# Nanobody against an immunity protein 35 domain: a variant-by-variant review

## The surface and the starting binder

The binder covers a mostly helical face of the target. Helical residues Q18, I21, L22, T25, R26, H28, A29, L32 and A33 make up most of it, strand residues R37 and W40 flank them, and N44 sits in a loop at the edge. The surface is mixed: greasy patches around I21, L22, A29 and W40, a positive charge at R26, and polar groups at Q18 and N44.

The target is an immunity protein 35 domain-containing protein from Streptosporangiaceae, and the sequence here may be one domain of it. Every structure and every binding effect below is computed, not measured in a laboratory.

Target sequence: MNSLMEAAVALQRHQREQRDILALTRLHAALLARGLRAEWRDNNSALLVRGPNPGLPVLVTISYGGSHYCWHDDDHRHPTGDPEGAVRALADFLGR

The binder is a nanobody, a single antibody domain that reaches its target mainly through three loops, CDR1 to CDR3. Residues are numbered sequentially along each chain.

Starting design: EVQLVESGGGLVQAGGSLRLSCVASGISFSKFLLAWYRQPPGNERDWVATIFGGETFFADSVKGRFTVSRDNAKNTLYLQMNSLEPEDTATYYCWDLLSNIWGQGTLVTVSS

Backbone model:
């Protein structure tokens, strides 16, 4: 295995991790501003989100190459370019 | 191995200002993915601010009073705290989100 190839693979993984954490950081800030609880999970690759009322939380991850917040086994997704819209969708989901 | 060391805490009167530092070492290939948290006496850690990719985010309770900045040459994150209130009394920690490493904390006490 070429050591330059190994370094390139490691750099790409780091860049994907940074991209995903940034998207989740934007969501985290927006969730807290709306009164929802959010806790980092899975070595900071996911957010566990709770509504203001009792109920089951949801785990939010990044999928589709960084383009979407996803929850509930990818049945629900929202573009990472719109964290405020994702908060509204999550709040609606958690209110059900 | 990532290490974070906070400093700059102390006793300050309400209305005063204080600047905290977080010196990071052992970070390779990482952009700054640092956050400030605080733990008031007898309470859980609360999020204060995050700096990431040139963007900054603040908890509502500190917006307009706290700012963050960085010195990349020194691998240092700063938290400038102005208009301090007694409710800001806490141990302040920096946290690297990518490595999940916390500093040891620096105590800030704001007296009335």
């Amino acid at each position: 295995m070429n050591s330059l190839m190994e370094a390139a693979v490691a750099l790409q993984r780091h860049q994907r991790e940074q991209r995903d954490i940034l998207a989740l950081t934007r969501l985290h800030a927006a969730l807290l501003a709306r009164g929802l609880r959010a806790e980092w999970r899975d070595n900071n690759s996911a957010l566990l989100v709770r509504g203001p009322n009792p109920g089951l939380p949801v785990l939010v991850t990044i999928s589709y190459g960084g383009s979407h917040y996803c929850w509930h086994d990818d049945d629900h997704r929202h573009p990472t370019g719109d964290p405020e819209g994702a908060v509204r969708a999550l709040a609606d989901f958690l209110g059900r | 191995e990532v290490q974070l060391v906070e400093s700059g805490g102390g006793l300050v009167q309400a209305g005063g200002s204080l600047r905290l530092s977080c010196v990071a070492s052992g970070i390779s290939f990482s952009k700054f993915l640092l956050a400030w948290y605080r733990q008031p006496p007898g309470n859980e850690r609360d999020w204060v601010a995050t700096i990431f990719g040139g963007e900054t985010f603040f908890a509502d309770s500190v917006k307009g009073r706290f700012t963050v900045s960085r010195d990349n040459a020194k691998n240092t994150l700063y938290l400038q705290m102005n208009s301090l209130e007694p409710e800001d009394t806490a141990t302040y920690y920096c946290w690297d989100l990518l490595s999940n490493i916390w500093g040891q904390g620096t105590l800030v006490t704001v007296s009335s």

In the starting model, the binder's framework residue W47 lies against the target's H28, A29 and L32. From CDR2, T50 touches T25, F52 sits on Q18 and L22, F57 covers T25, R26 and A29, and E55 forms a salt bridge with R26. From CDR3, W95 rests on W40 and N44, while L97 packs against I21 and W40 and its backbone hydrogen-bonds to N44.

## F52V and L98N

This variant carries two changes. In CDR2, F52V swaps an aromatic ring that covers the target's Q18 and L22 for a small branched side chain. In CDR3, L98N puts a polar amide where a leucine only grazes H14, E17 and I21.

Predicted binding is far weaker, and the starting design remains the best so far. The model no longer places the binder with confidence, so no new contacts can be read. Valine may be too small to cover what the phenylalanine covers, but the two changes arrive together and their shares cannot be separated.

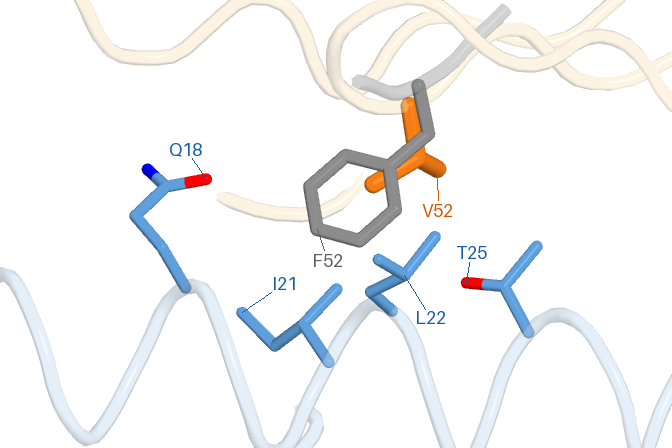
F52V in CDR2, with the old side chain in gray, the new one in orange and target residues Q18, I21, L22 and T25 in blue. Each close-up shows one of several predicted models, with close polar atoms joined by dashes; a bond that most other predictions lack is treated as absent in the text.

## F32N

F32 is in CDR1 and has no steady contact with the target. The change replaces its large aromatic ring with a smaller, polar amide.

The variant comes out behind in the prediction, and the change is not kept. The binder's placement is uncertain again. Since F32 does not touch the target in the model, the contacts do not explain the loss.

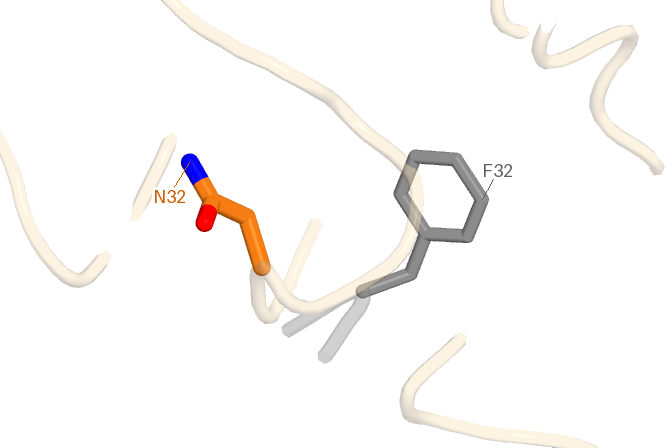
F32N in CDR1, where no target residue is close enough to be drawn.

## F32N and L98F

Here F32N returns, joined by L98F in CDR3. L98 has only light contact with H14, E17 and I21, and phenylalanine is a bulkier, aromatic replacement.

The pair is predicted to strengthen binding, and both changes carry forward into the best design so far. N32 still has no steady contact, and F98 only brushes N44. The neighbors shift more: L33 now packs on T25 and W40, and L97 gains N44 but loses I21. T50 gives up its packing on T25, and W95 its packing on N44. F32N alone is predicted to do harm, so the gain depends on L98F, either by itself or in combination; L98F is not tested alone.

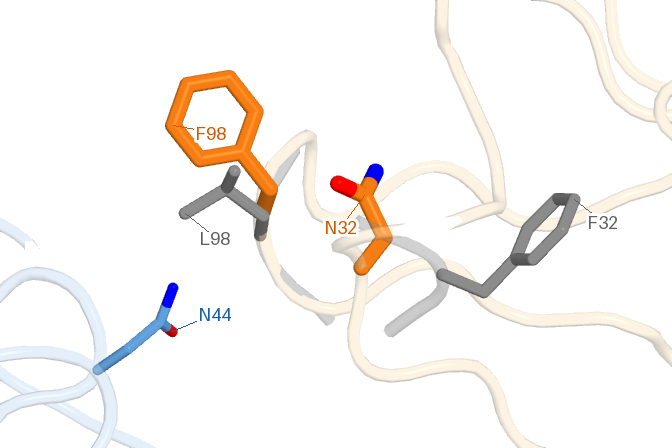
F32N and L98F, with the old binder laid onto the new pose and target residue N44 drawn.

## S28T and F29L

Both changes are in CDR1, at positions without steady target contacts. S28T adds a methyl group and keeps the hydroxyl; F29L trades an aromatic side chain for a smaller greasy one.

Together they are predicted to be tolerated, with binding about the same. The best design so far stays as it is. Neither new residue gains a steady contact, which fits the flat result: both swaps are mild and lie away from the interface.

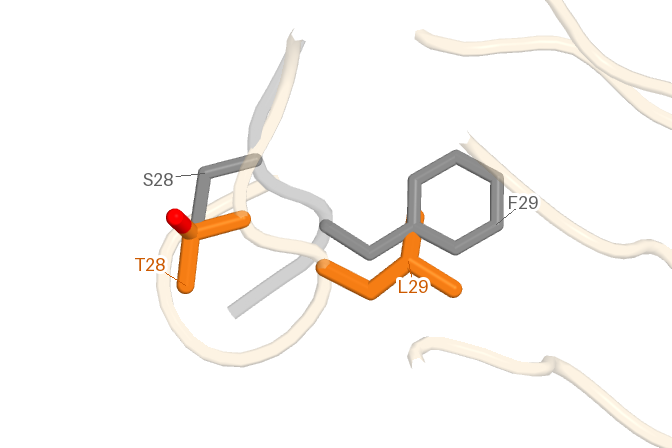
S28T and F29L in CDR1, where no target residue is close enough to be drawn.

## L97H

L97 sits in the middle of CDR3, packed on the target's W40 and N44. Histidine replaces a purely greasy side chain with a ring that can both pack and hydrogen-bond.

This change is predicted to be highly advantageous, and H97 joins the best design so far. It packs on I21, W40 and N44. Its backbone hydrogen-bonds to N44, and its side chain bonds to the backbone of N44. Nearby, W95 packs on N44 again and N100 gains a hydrogen bond to it. The likely reason is that histidine keeps the packing and adds polar contact at the N44 edge.

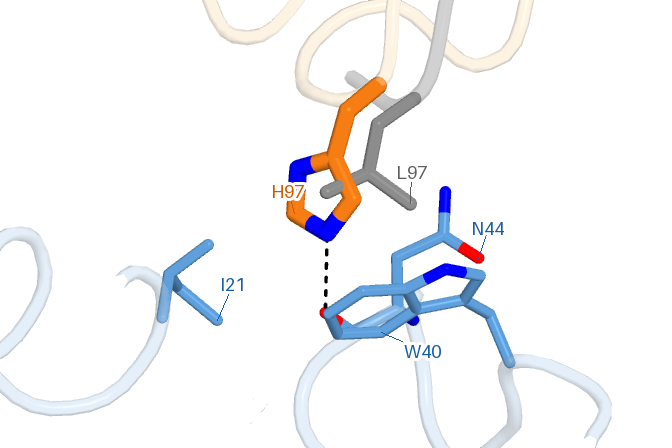
L97H in CDR3, with target residues I21, W40 and N44.

## N100V

N100, near the end of CDR3, hydrogen-bonds to the target's N44. Valine is of modest size, but its side chain cannot hydrogen-bond.

Predicted binding is much weaker, so N100 stays. The model gives no dependable placement for V100. Loss of the hydrogen bond to N44 is a plausible cause.

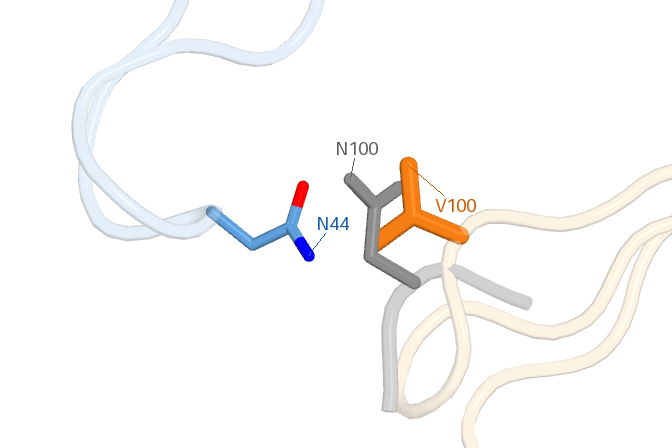
N100V in CDR3, with target residue N44.

## F52Y

F52 now packs on Q18, I21 and L22 of the target. Tyrosine keeps the aromatic ring and adds a hydroxyl group.

For so small a change, the effect is severe: the variant comes out far behind in the prediction, and F52 is retained. Y52 still packs on the same three residues, and F98 picks up I21, but N100 loses its hydrogen bond to N44. The extra polar group may sit poorly against I21 and L22, though the contacts alone do not account for so large a drop.

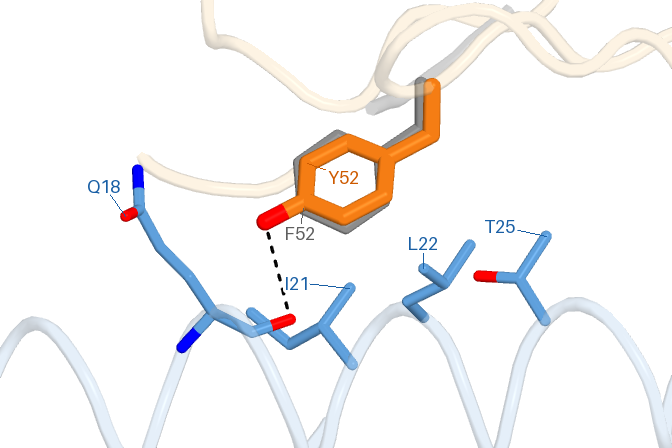
F52Y in CDR2, with target residues Q18, I21, L22 and T25.

## L33Q and N100L

L33, in CDR1, packs on the target's T25, and L33Q makes it polar. N100L replaces the asparagine that hydrogen-bonds to N44 with a greasy side chain.

The combination is predicted to be strongly damaging, and neither change is kept. No reliable pose emerges for either new residue. Leucine, like valine, cannot supply the side-chain hydrogen bond at position 100, which may be enough to explain the result. The effect of L33Q remains unknown.

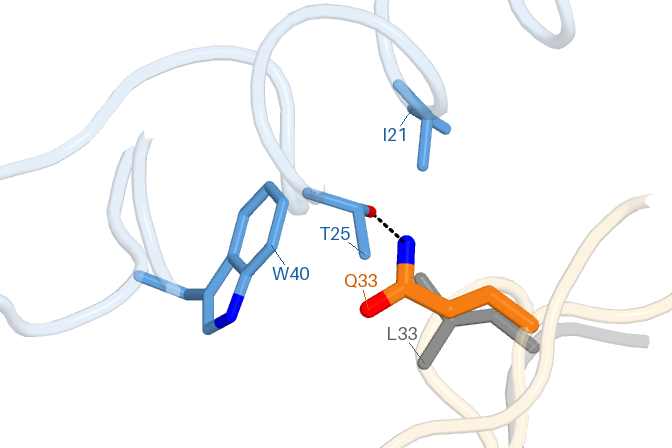
L33Q in CDR1, with target residues I21, T25 and W40.

## H97M

H97 packs on I21, W40 and N44 and bonds to N44 through both its backbone and its side chain. Methionine is long, flexible and greasy.

Predicted binding is weaker, and histidine stays. M97 keeps the packing and the backbone hydrogen bond, but the side-chain bond to N44's backbone is gone. W95 also loses its packing on N44, and N100 its hydrogen bond there. Packing alone seems not to replace histidine's polar contact.

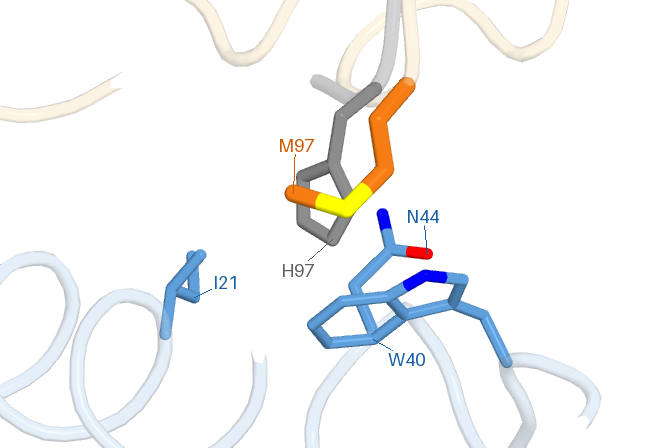
H97M in CDR3, with target residues I21, W40 and N44.

## F52K

This change puts a long, positively charged side chain in place of the F52 ring, which packs on Q18, I21 and L22.

It is predicted to weaken binding greatly, and the best design so far is unchanged. K52 has no trustworthy placement in the model. A charge facing the greasy side chains of I21 and L22 is a likely problem.

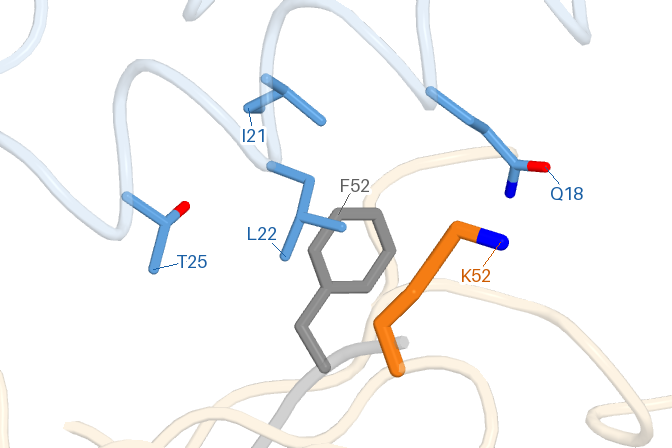
F52K in CDR2, with target residues Q18, I21, L22 and T25.

## F57P

F57, also in CDR2, packs on the target's T25, R26 and A29. Proline is smaller, has no aromatic ring and stiffens the backbone.

The change is predicted to be very damaging and is dropped. The model does not settle on a pose for P57. Proline probably cannot cover the same area as phenylalanine.

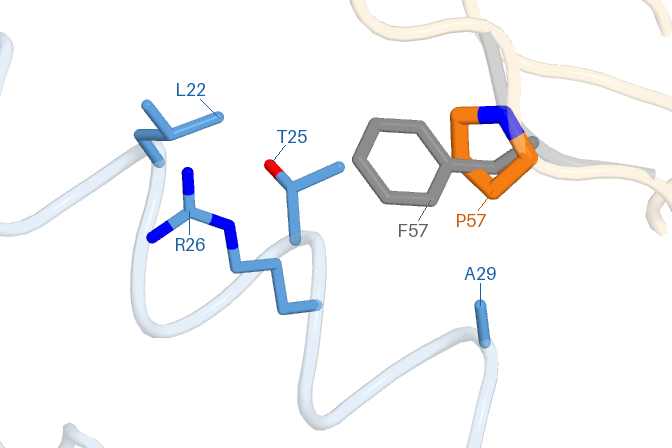
F57P in CDR2, with the variant laid onto the earlier design's pose and target residues L22, T25, R26 and A29 drawn.

## T50Y

T50 in CDR2 makes only slight contact with the target's T25. Tyrosine brings a much larger aromatic side chain with a hydroxyl at its tip.

Predicted binding is essentially unchanged, and T50 stays. Y50 packs on T25 and H28 and hydrogen-bonds to H28 and W40, while L33 adds packing on I21. These contacts look favorable, yet bring no predicted gain; the model does not show what offsets them.

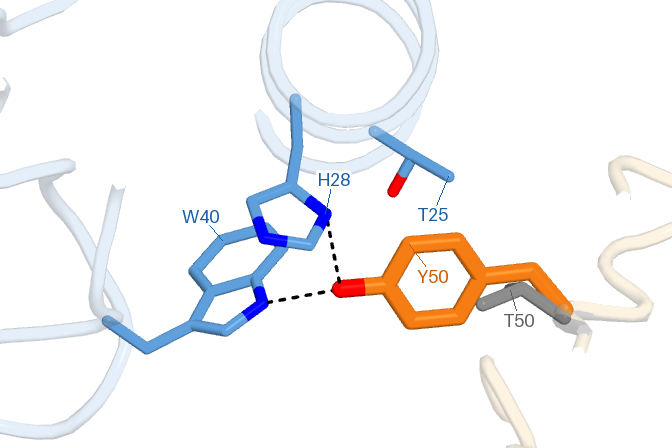
T50Y in CDR2, with target residues T25, H28 and W40.

## L33P and S99E

L33P replaces the CDR1 leucine that packs on T25 with a rigid proline. S99E adds a negative charge in CDR3, where S99 has no steady target contact.

The variant comes out far behind in the prediction, and neither change carries forward. P33 just grazes I21 and T25, and E99 has no steady contact. F98 gains I21, but the losses gather at N44: W95's packing, H97's side-chain hydrogen bond and N100's hydrogen bond. Proline may disturb the loop, but the pair does not show which change matters.

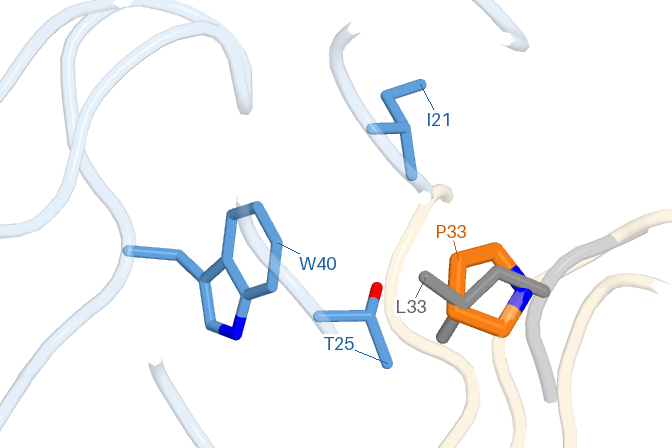
L33P in CDR1, with target residues I21, T25 and W40.

## H97E

Position 97 changes again, from the histidine that packs on I21, W40 and N44 and bonds to N44, to a negatively charged glutamate.

Predicted binding is far weaker, and H97 remains. E97 cannot be placed with confidence. A likely reason is that a full negative charge suits the greasy surroundings of I21 and W40 poorly.

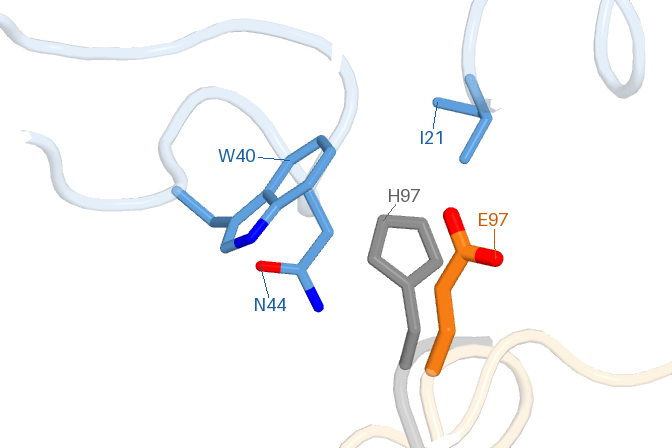
H97E in CDR3, with the variant laid onto the earlier design's pose and target residues I21, W40 and N44 drawn.

## F52T

Threonine, small and partly polar, takes the place of the F52 ring over Q18, I21 and L22.

This too is predicted to be highly damaging, and F52 is kept. T52 has no clear pose. It probably leaves too much of the greasy surface uncovered.

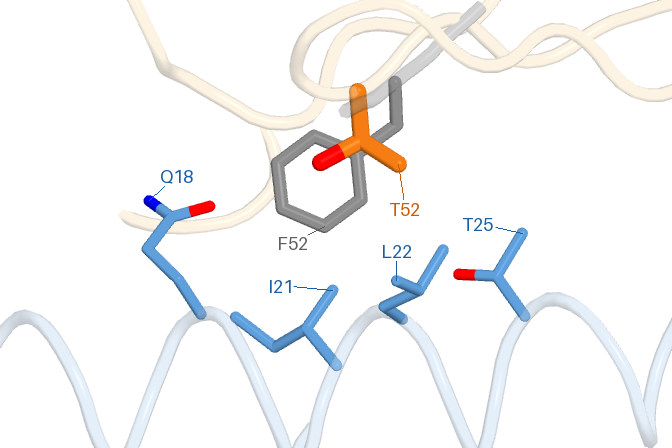
F52T in CDR2, with target residues Q18, I21, L22 and T25.

## F52Q

Glutamine is longer than threonine and uncharged, but its amide end is polar. It replaces the same ring, over the same three target residues.

The variant falls far behind in predicted binding, leaving the best design so far in place. Q52 is not modelled reliably either. Length without a greasy, aromatic face does not appear to be enough here.

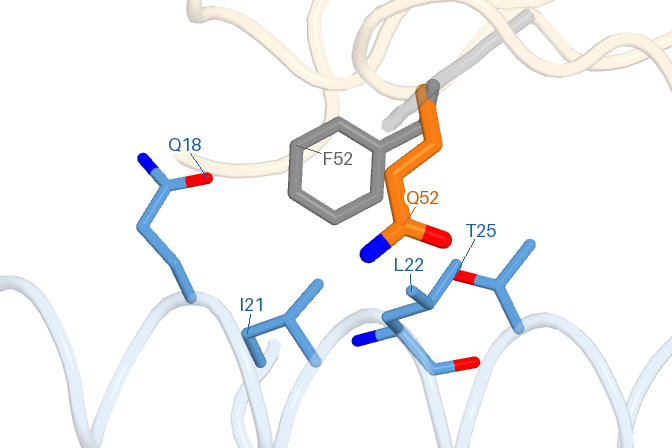
F52Q in CDR2, with the variant laid onto the earlier design's pose and target residues Q18, I21, L22 and T25 drawn.

## F98S

F98 entered the design together with F32N and now only skims the target's Q18. Serine is small and polar.

The change comes out ahead in the prediction and is carried forward. S98 has no steady target contact, so the gain does not come from a new one. Perhaps a large greasy ring with so little to cover is simply a poor use of this position.

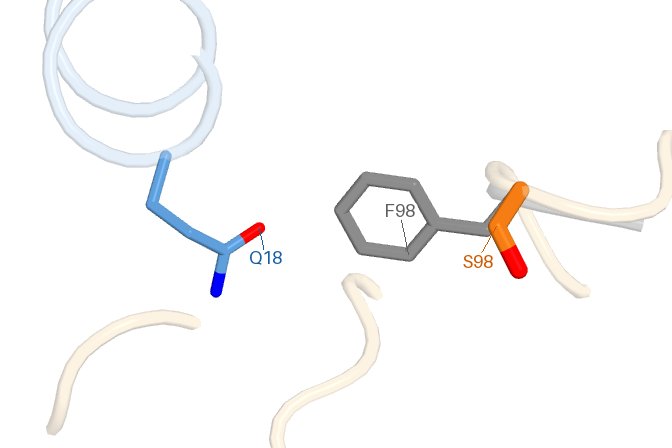
F98S in CDR3, with target residue Q18.

## The final design

The best design overall is this last one. It differs from the start by F32N, L97H and L98S, the last reached by way of phenylalanine. It is predicted to bind far more strongly than the starting design, with a confidently modelled interface.

Final design: EVQLVESGGGLVQAGGSLRLSCVASGISFSKNLLAWYRQPPGNERDWVATIFGGETFFADSVKGRFTVSRDNAKNTLYLQMNSLEPEDTATYYCWDHSSNIWGQGTLVTVSS

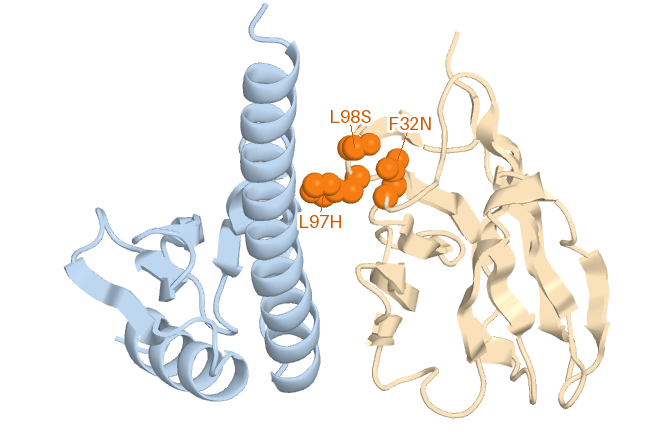
The whole final complex, with the target in pale blue, the binder in pale orange and the side chains that differ from the start as orange spheres.

## What this target wants from a binder

The predictions favor a greasy, aromatic center with precise polar contacts at the N44 edge. Position 52 calls for phenylalanine over Q18, I21 and L22: tyrosine, lysine, threonine and glutamine are each predicted to be far worse, and valine fails in company with L98N. Position 57 also favors phenylalanine, over T25, R26 and A29, though proline is the only alternative tested.

At position 97, histidine is favored because it can both pack on I21 and W40 and hydrogen-bond to N44. Leucine and methionine offer only the packing, and glutamate brings an unwelcome charge. Position 100 favors asparagine, whose hydrogen bond to N44 greasy side chains cannot replace.

L33 packs on T25 and W40 in the final model and is best left alone, but with some doubt, since both of its replacements came with a second change. Position 98 does not need a large greasy side chain, and serine is favored over phenylalanine there. Position 50 accepts threonine or tyrosine about equally, a reminder that extra modelled contacts need not mean stronger predicted binding. F32N is harmful alone in the prediction but present in the final design, so its value depends on its company.

Other contacts are worth preserving, although no variant tests them: W47 on H28, A29 and L32, W95 on W40 and N44, and the salt bridges from E55 to R26 and from E44 to R37. Above all, the predictions advise against putting charge or polarity over I21 and L22, or giving up the hydrogen bonds at N44.